# Designing a minibinder against ribosomal protein uL24

An arginine on a loop of uL24, the large ribosomal subunit protein from Xanthomonas oryzae pv. oryzae, meets both acidic and aromatic side chains of an 83-residue helical minibinder. The site also includes the target's N-terminal methionine and several polar loops.

Target sequence: MANRIKKGDQVVINTGKDKGKQGEVLRVDGDRVIVSNANLIKRHTKPNPQAGVAGGVVEREASIHISNVNIVNPATGKGERVGFKVLEDGRKLRVFRSSGEALDA

Starting binder: NEIREIVRERLKELPEDGKERLKQFIEIVHELHDEADEEDDDEAYDMLKEILGLLNMRLDAIKDDEEYDYEEFKNEIEAILNR

Co-folded model of the target and the binder:
């Protein structure tokens, strides 16, 4: 599965406990992404009294497989299929298949 | 159609506790999804992506040693196939 998702894209989660949640892609790591405020897991932090850190459980985003997200089309507010348009110089431009509009324009 | 039957047959063969069988199933569905993408078959593309999402969530649950309702997982895939 080719990854068409880039850092900064708005995505919607399409499966699981976070289904329907939207967020910004914070990082792309192969076929996985980190999405802001999605797939939160708890991590334990050690106390550091000298720095004023009491320690505890902190929530952080865990990676999500790209099959579990769709890129949101801002014109419709919905997750939509993204394709490519090949430019005259051979470069590929991401487009929403529903409208043909470019994501990066 | 043929895509649905391929997926149904592979789902029947999937054991509850078979991580390697699940990875093989993911690869098959991934290949079918790539073919749908190349053929601009939007309906198959969307269906197969949804199934891939469920399969990858199951794989993550196995890797994390988390409880997962296997029968509900299978029922969700079958519901998608029967649309």
């Amino acid at each position: 599965m080719a990854n068409r998702i880039k850092k900064g894209d708005q995505v919607v989660i399409n499966t699981g406990k976070d289904k329907g949640k939207q967020g910004e892609v914070l990082r792309v790591d192969g076929d996985r992404v980190i999405v802001s405020n999605a797939n939160l897991i708890k991590r334990h932090t050690k106390p550091n009294p000298q720095a004023g850190v009491a320690g505890g459980v902190v929530e952080r985003e865990a990676s999500i497989h790209i099959s579990n997200v769709n890129i949101v089309n801002p014109a419709t507010g919905k997750g939509e299929r993204v394709g490519f348009k090949v430019l005259e110089d051979g470069r590929k431009l991401r487009v929403f298949r529903s409208s043909g509009e470019a994501l990066d324009a | 159609n043929e895509i649905r039957e391929i997926v149904r047959e592979r789902l029947k063969e999937l054991p509850e506790d078979g991580k390697e069988r699940l990875k093989q199933f993911i690869e098959i569905v991934h290949e079918l999804h790539d073919e749908a993408d190349e053929e601009d078959d939007d309906e198959a593309y969307d269906m197969l992506k949804e199934i891939l999402g469920l399969l990858n969530m199951r794989l993550d649950a196995i890797k994390d040693d988390e409880e997962y309702d296997y029968e509900e997982f299978k029922n969700e895939i079958e519901a998608i196939l029967n649309r």

Structures and outcomes here are all computed, with each change judged from a predicted interface rather than measured. Each step makes one or more swaps in the baseline, the best binder so far.

## Helix 3 and its neighbours

Problem: Binder Lys49, on helix 3, lies against target Met1 and Ser67 and hydrogen-bonds to the Val69 backbone. What does K49Y do?

Solution: It scores far below the baseline, with no reliable docking. A rigid ring probably cannot reproduce lysine's flexible reach to the backbone.

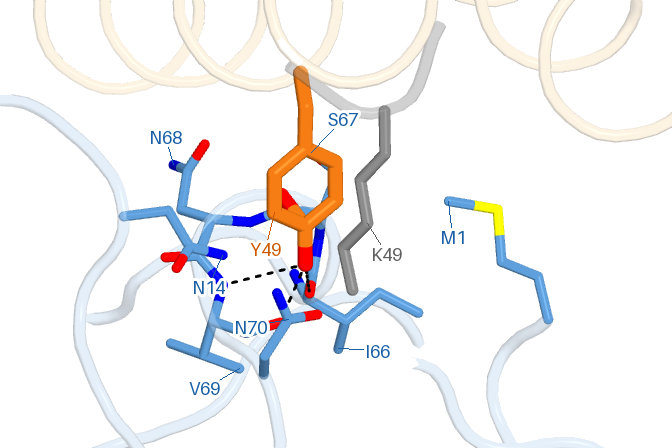
K49Y near target Met1, Ser67 and Val69, with the old side chain gray, the new one orange and target residues blue. In every panel, a dashed line is a polar contact in that particular model; some don't hold up in repeat predictions, and the text doesn't count them.

Problem: Besides Lys49, helix 3 offers Tyr45 to target Arg81, Gly53 loosely to Thr15, Ser67 and Asn68, and Asn56 to His65 and Ser67. How does Y45I+K49E+G53Q+N56Q fare?

Solution: Computed binding drops sharply, and the binder's placement becomes uncertain. Glutamate cannot donate lysine's hydrogen bond, though any of the swaps could contribute.

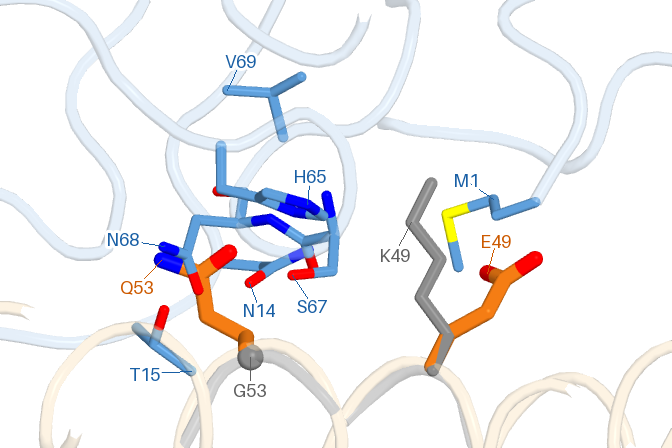
K49E and G53Q laid onto the earlier pose, near target Met1, Thr15, Ser67 and Val69.

Problem: Binder Glu31 (helix 2) and Asn75 (helix 4) make no lasting target contact. What follows from E31D+N75A?

Solution: Predicted affinity is about the same, and the baseline stays. Both new residues also remain clear of the target.

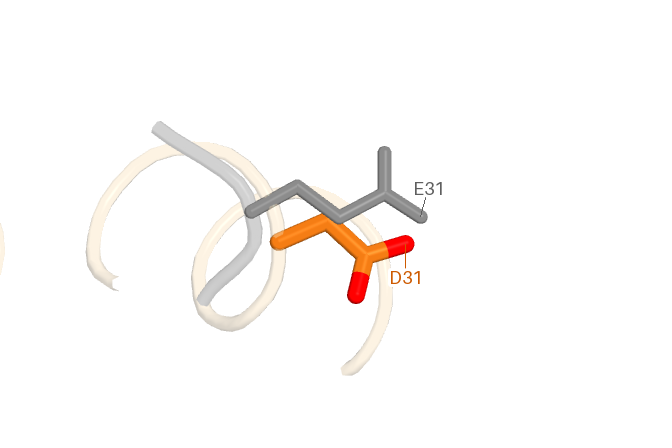
E31D, with no target residue close enough to draw.

## Around Arg81 and along the helices

Problem: Binder Ala36, on helix 2, grazes target Arg81, while Tyr45 rests against it. What about A36E+Y45I?

Solution: The pair scores far below the baseline and finds no convincing fit. Isoleucine lacks the flat face that suits arginine, and glutamate may crowd the spot despite its complementary charge.

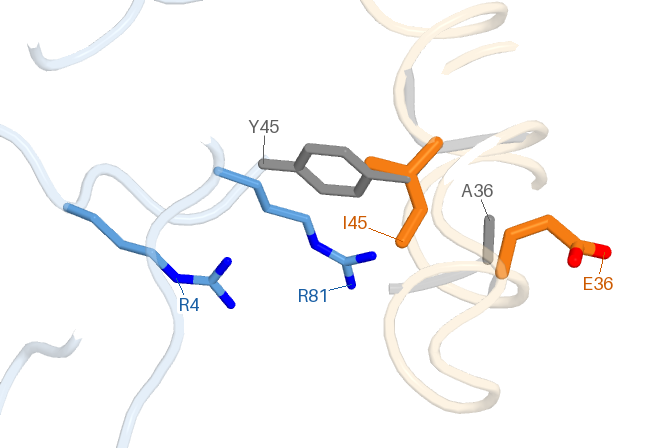
Y45I and A36E laid onto the earlier pose, beside target Arg4 and Arg81.

Problem: Binder Asp34 brushes target Met1, Glu50 has no steady partner, and Gly53 and Leu54 skim Thr15 and Asn68. What does D34F+E50H+G53P+L54F do?

Solution: Predicted affinity is much lower, and the complex is poorly defined. Proline could distort helix 3, but its effect is not isolated.

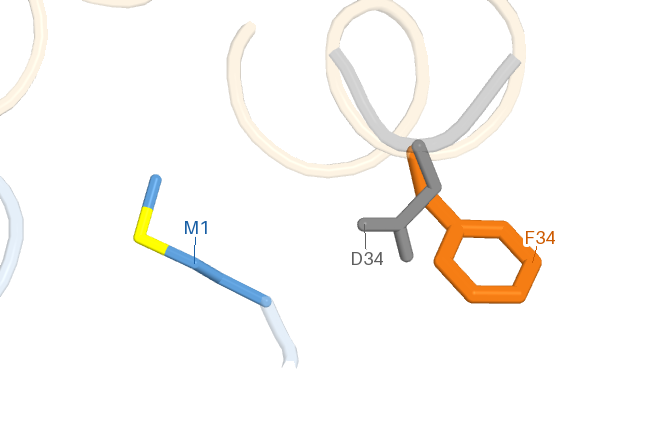
D34F laid onto the earlier pose, beside target Met1.

Problem: Binder His30 touches target Met1 and hydrogen-bonds to its backbone. Asp37 forms salt bridges with Arg4 and Arg81, as Asp60 does with Arg32, while Glu50 is unpaired. How does H30W+D37N+E50K+D60E compare?

Solution: Computed binding goes far down, leaving no trustworthy arrangement. Removing negative charge opposite an arginine-rich surface is one plausible cause.

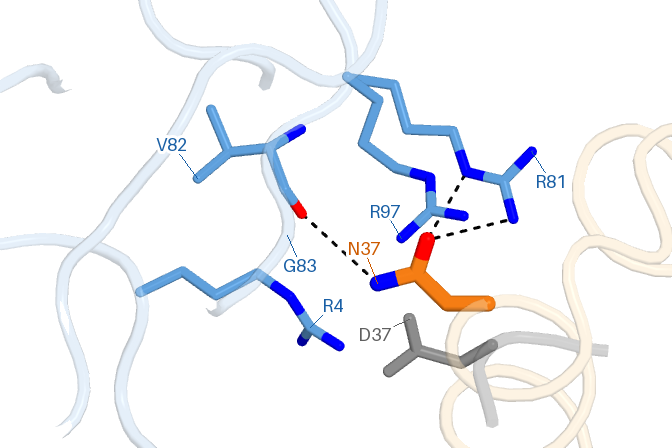
D37N among target Arg4, Arg81 and Arg97.

## The Thr15 loop and the acidic patch

Problem: Binder Met57, on helix 3, sits against target Thr15 and Gly16. What comes of M57L?

Solution: It scores above the baseline and replaces it. Leucine keeps the Thr15 contact and meets Asn68 instead of Gly16. Its branched, less flexible side chain may settle more readily between these loops.

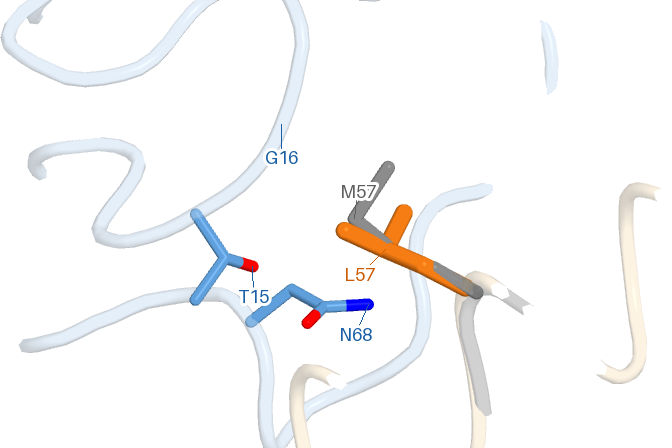
M57L beside target Thr15, Gly16 and Asn68.

Problem: Binder His30 contacts target Met1, loop residue Asp40 pairs with Arg97, Asn56 hydrogen-bonds to His65 and Ser67, and Leu57 meets Thr15 and Asn68. What does H30F+D40Q+N56L+L57Y do?

Solution: Predicted affinity falls steeply, and no dependable pose emerges. Glutamine cannot form the salt bridge, nor leucine the side-chain hydrogen bonds, so several losses may combine.

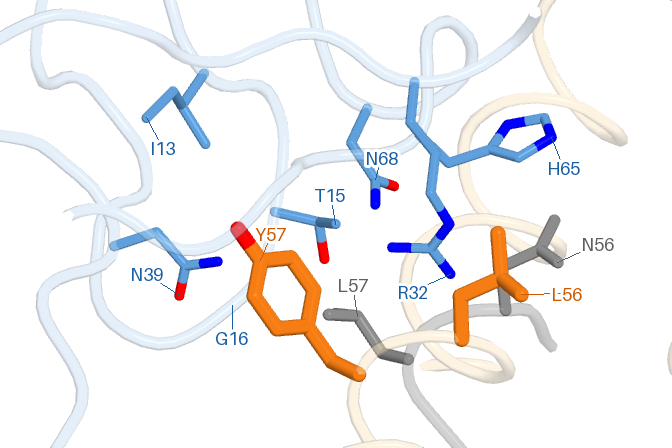
N56L and L57Y near target Thr15, Arg32, His65 and Asn68.

Problem: Binder Asp37 pairs with target Arg4 and Arg81, Tyr45 covers Arg81, Leu54 grazes Asn68, and Asn56 bonds to His65 and Ser67. How does D37E+Y45N+L54F+N56Q fare?

Solution: It scores far below the baseline, with docking unresolved. D37E and N56Q preserve chemistry but add length, which may misalign the polar groups. The lost tyrosine ring is another suspect.

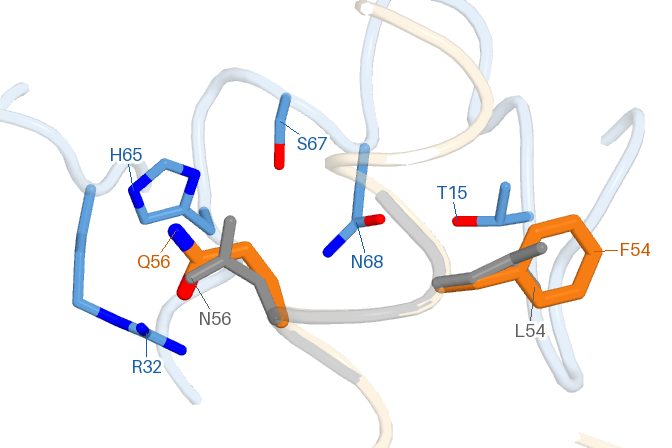
N56Q and L54F laid onto the earlier pose, near target Thr15, His65, Ser67 and Asn68.

Problem: Binder Asp42, on helix 3, forms salt bridges with target Arg81 and Arg97. What does D42V do?

Solution: Computed binding goes down, so the swap is dropped. Valine only brushes Arg81, and the missing charge pairing likely explains the decline.

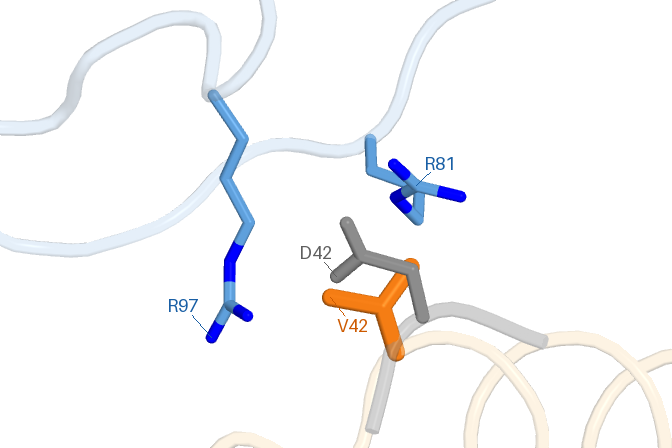
D42V beside target Arg81 and Arg97.

## The binder's loops and the face opposite Met1

Problem: Binder Asn1, at the start of the chain, has no regular target contact. What about N1D?

Solution: Predicted affinity is lower, and Asn1 stays. Aspartate makes no steady contact either, so the contacts leave this result unexplained.

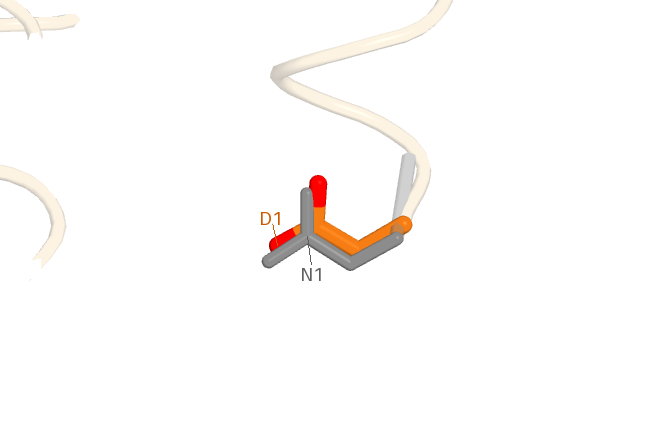
N1D, with no target residue within drawing range.

Problem: In the binder's loops, Asp17 has no steady partner and Asp41 skims target Arg81. His30 bonds to Met1, and Leu57 lies against Thr15 and Asn68. How does D17N+H30E+D41E+L57N compare?

Solution: Computed binding goes up, and all four swaps enter the baseline. Asn57 hydrogen-bonds to Thr15 and Asn68, while Glu30 only grazes Met1 and His65. Asn17 remains unengaged and Glu41 still skims Arg81. The new hydrogen bonds or the added charge at 30 may help, but neither is tested alone.

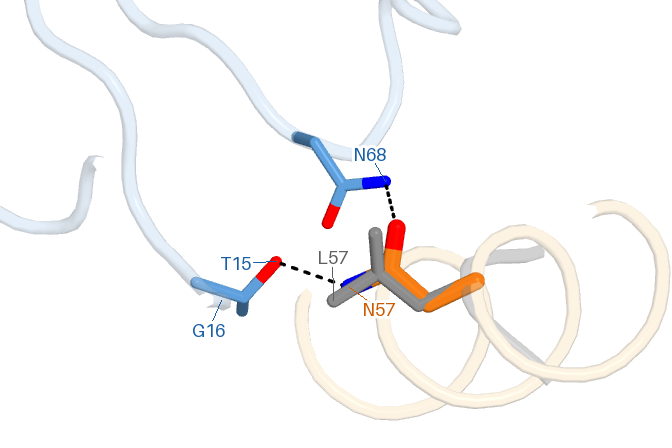
L57N beside target Thr15, Gly16 and Asn68.

Problem: Binder Lys49 now hydrogen-bonds to target Asn70 alongside its Met1, Ser67 and Val69 contacts. Leu52, on the same helix, lightly touches Met1 and Ser67. What follows from K49S+L52Y?

Solution: The variant scores far below the baseline and cannot be placed reliably. Serine is probably too short to reach lysine's partners, and tyrosine may add crowding.

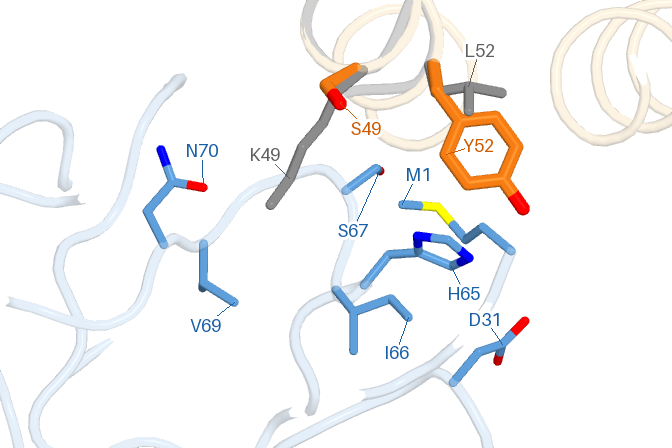
K49S and L52Y laid onto the earlier pose, near target Met1, Ser67, Val69 and Asn70.

Problem: Binder His33, on helix 2, rests on target Met1, and Asn57 hydrogen-bonds to Thr15 and Asn68. What does H33F+N57L do?

Solution: Predicted affinity is higher, making this the baseline. Phe33 keeps the Met1 contact, and Leu57 again lies against Thr15 and Asn68. The binder's backbone gains a hydrogen bond from Leu52 to Ser67 and loses one from Gly53 to Asn68. A nonpolar ring plausibly suits methionine better, though the swaps cannot be credited separately. Hydrogen bonding at 57 appears dispensable.

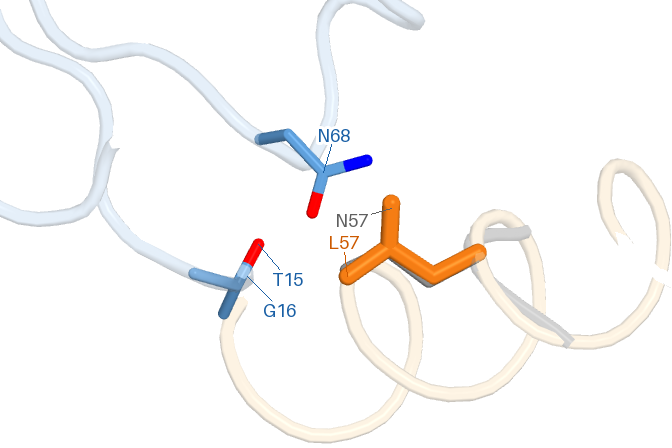
N57L beside target Thr15, Gly16 and Asn68.

## The outer surface and the Ser67 loop

Problem: Binder Glu31 and Glu71, on helices 2 and 4, lack steady target contacts. How does E31N+E71D fare?

Solution: Computed binding is essentially unchanged, and the baseline stands. Neither new residue engages the target. Leu52's backbone bond to Ser67 disappears, suggesting that it matters little.

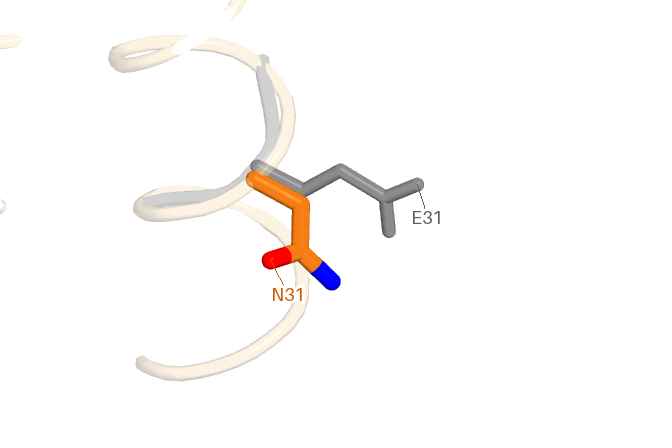
E31N, with no target residue near enough to show.

Problem: Binder Asp40 pairs with target Arg81 and Arg97, Tyr45 lies on Arg81, Leu52 bonds through its backbone to Ser67, and Leu54 brushes Asn68. What comes of D40Q+Y45Q+L52Y+L54A?

Solution: Predicted affinity is far lower, with no credible binding arrangement. Arg81 loses both a charged and an aromatic partner, a likely cost, though the leucine swaps may also disturb the fit.

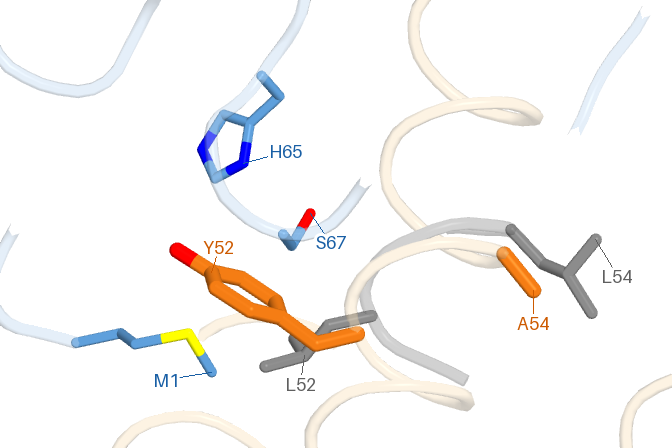
L52Y and L54A near target Met1, His65 and Ser67.

## What the target wants

The best design comes from the H33F+N57L step and carries D17N+H30E+H33F+D41E+M57L relative to the start. It scores far above the starting binder, and its interface is predicted with confidence.

Final binder: NEIREIVRERLKELPENGKERLKQFIEIVEELFDEADEEDEDEAYDMLKEILGLLNLRLDAIKDDEEYDYEEFKNEIEAILNR

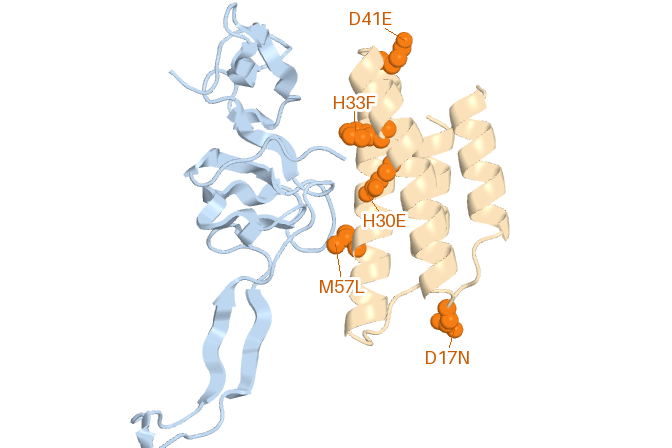
The final complex, with the target pale blue, the binder pale orange and side chains that differ from the start as orange spheres.

The predictions favor an acidic patch of binder Asp37, Asp40 and Asp42 facing target Arg4, Arg81 and Arg97, with Tyr45's ring against Arg81 and Asp60 paired with Arg32. Of these binder residues, only Asp42 is tested alone.

Along helix 3, they favor long, positive Lys49 reaching the Val69 backbone and Asn70, short, polar Asn56 bonding to His65 and Ser67, and leucine over methionine at 57 against Thr15 and Asn68. On helix 2, Glu30 and aromatic Phe33 lie against target Met1, although both arrive with other swaps.

The predictions argue against replacing Lys49, removing Asp42's charge and, for unclear reasons, placing aspartate at binder position 1. On weaker evidence from combined swaps, they also disfavor losing Tyr45, altering Asn56, neutralizing Asp37 or Asp40, and changing the lightly touching positions 52 to 54 to bulkier residues or proline.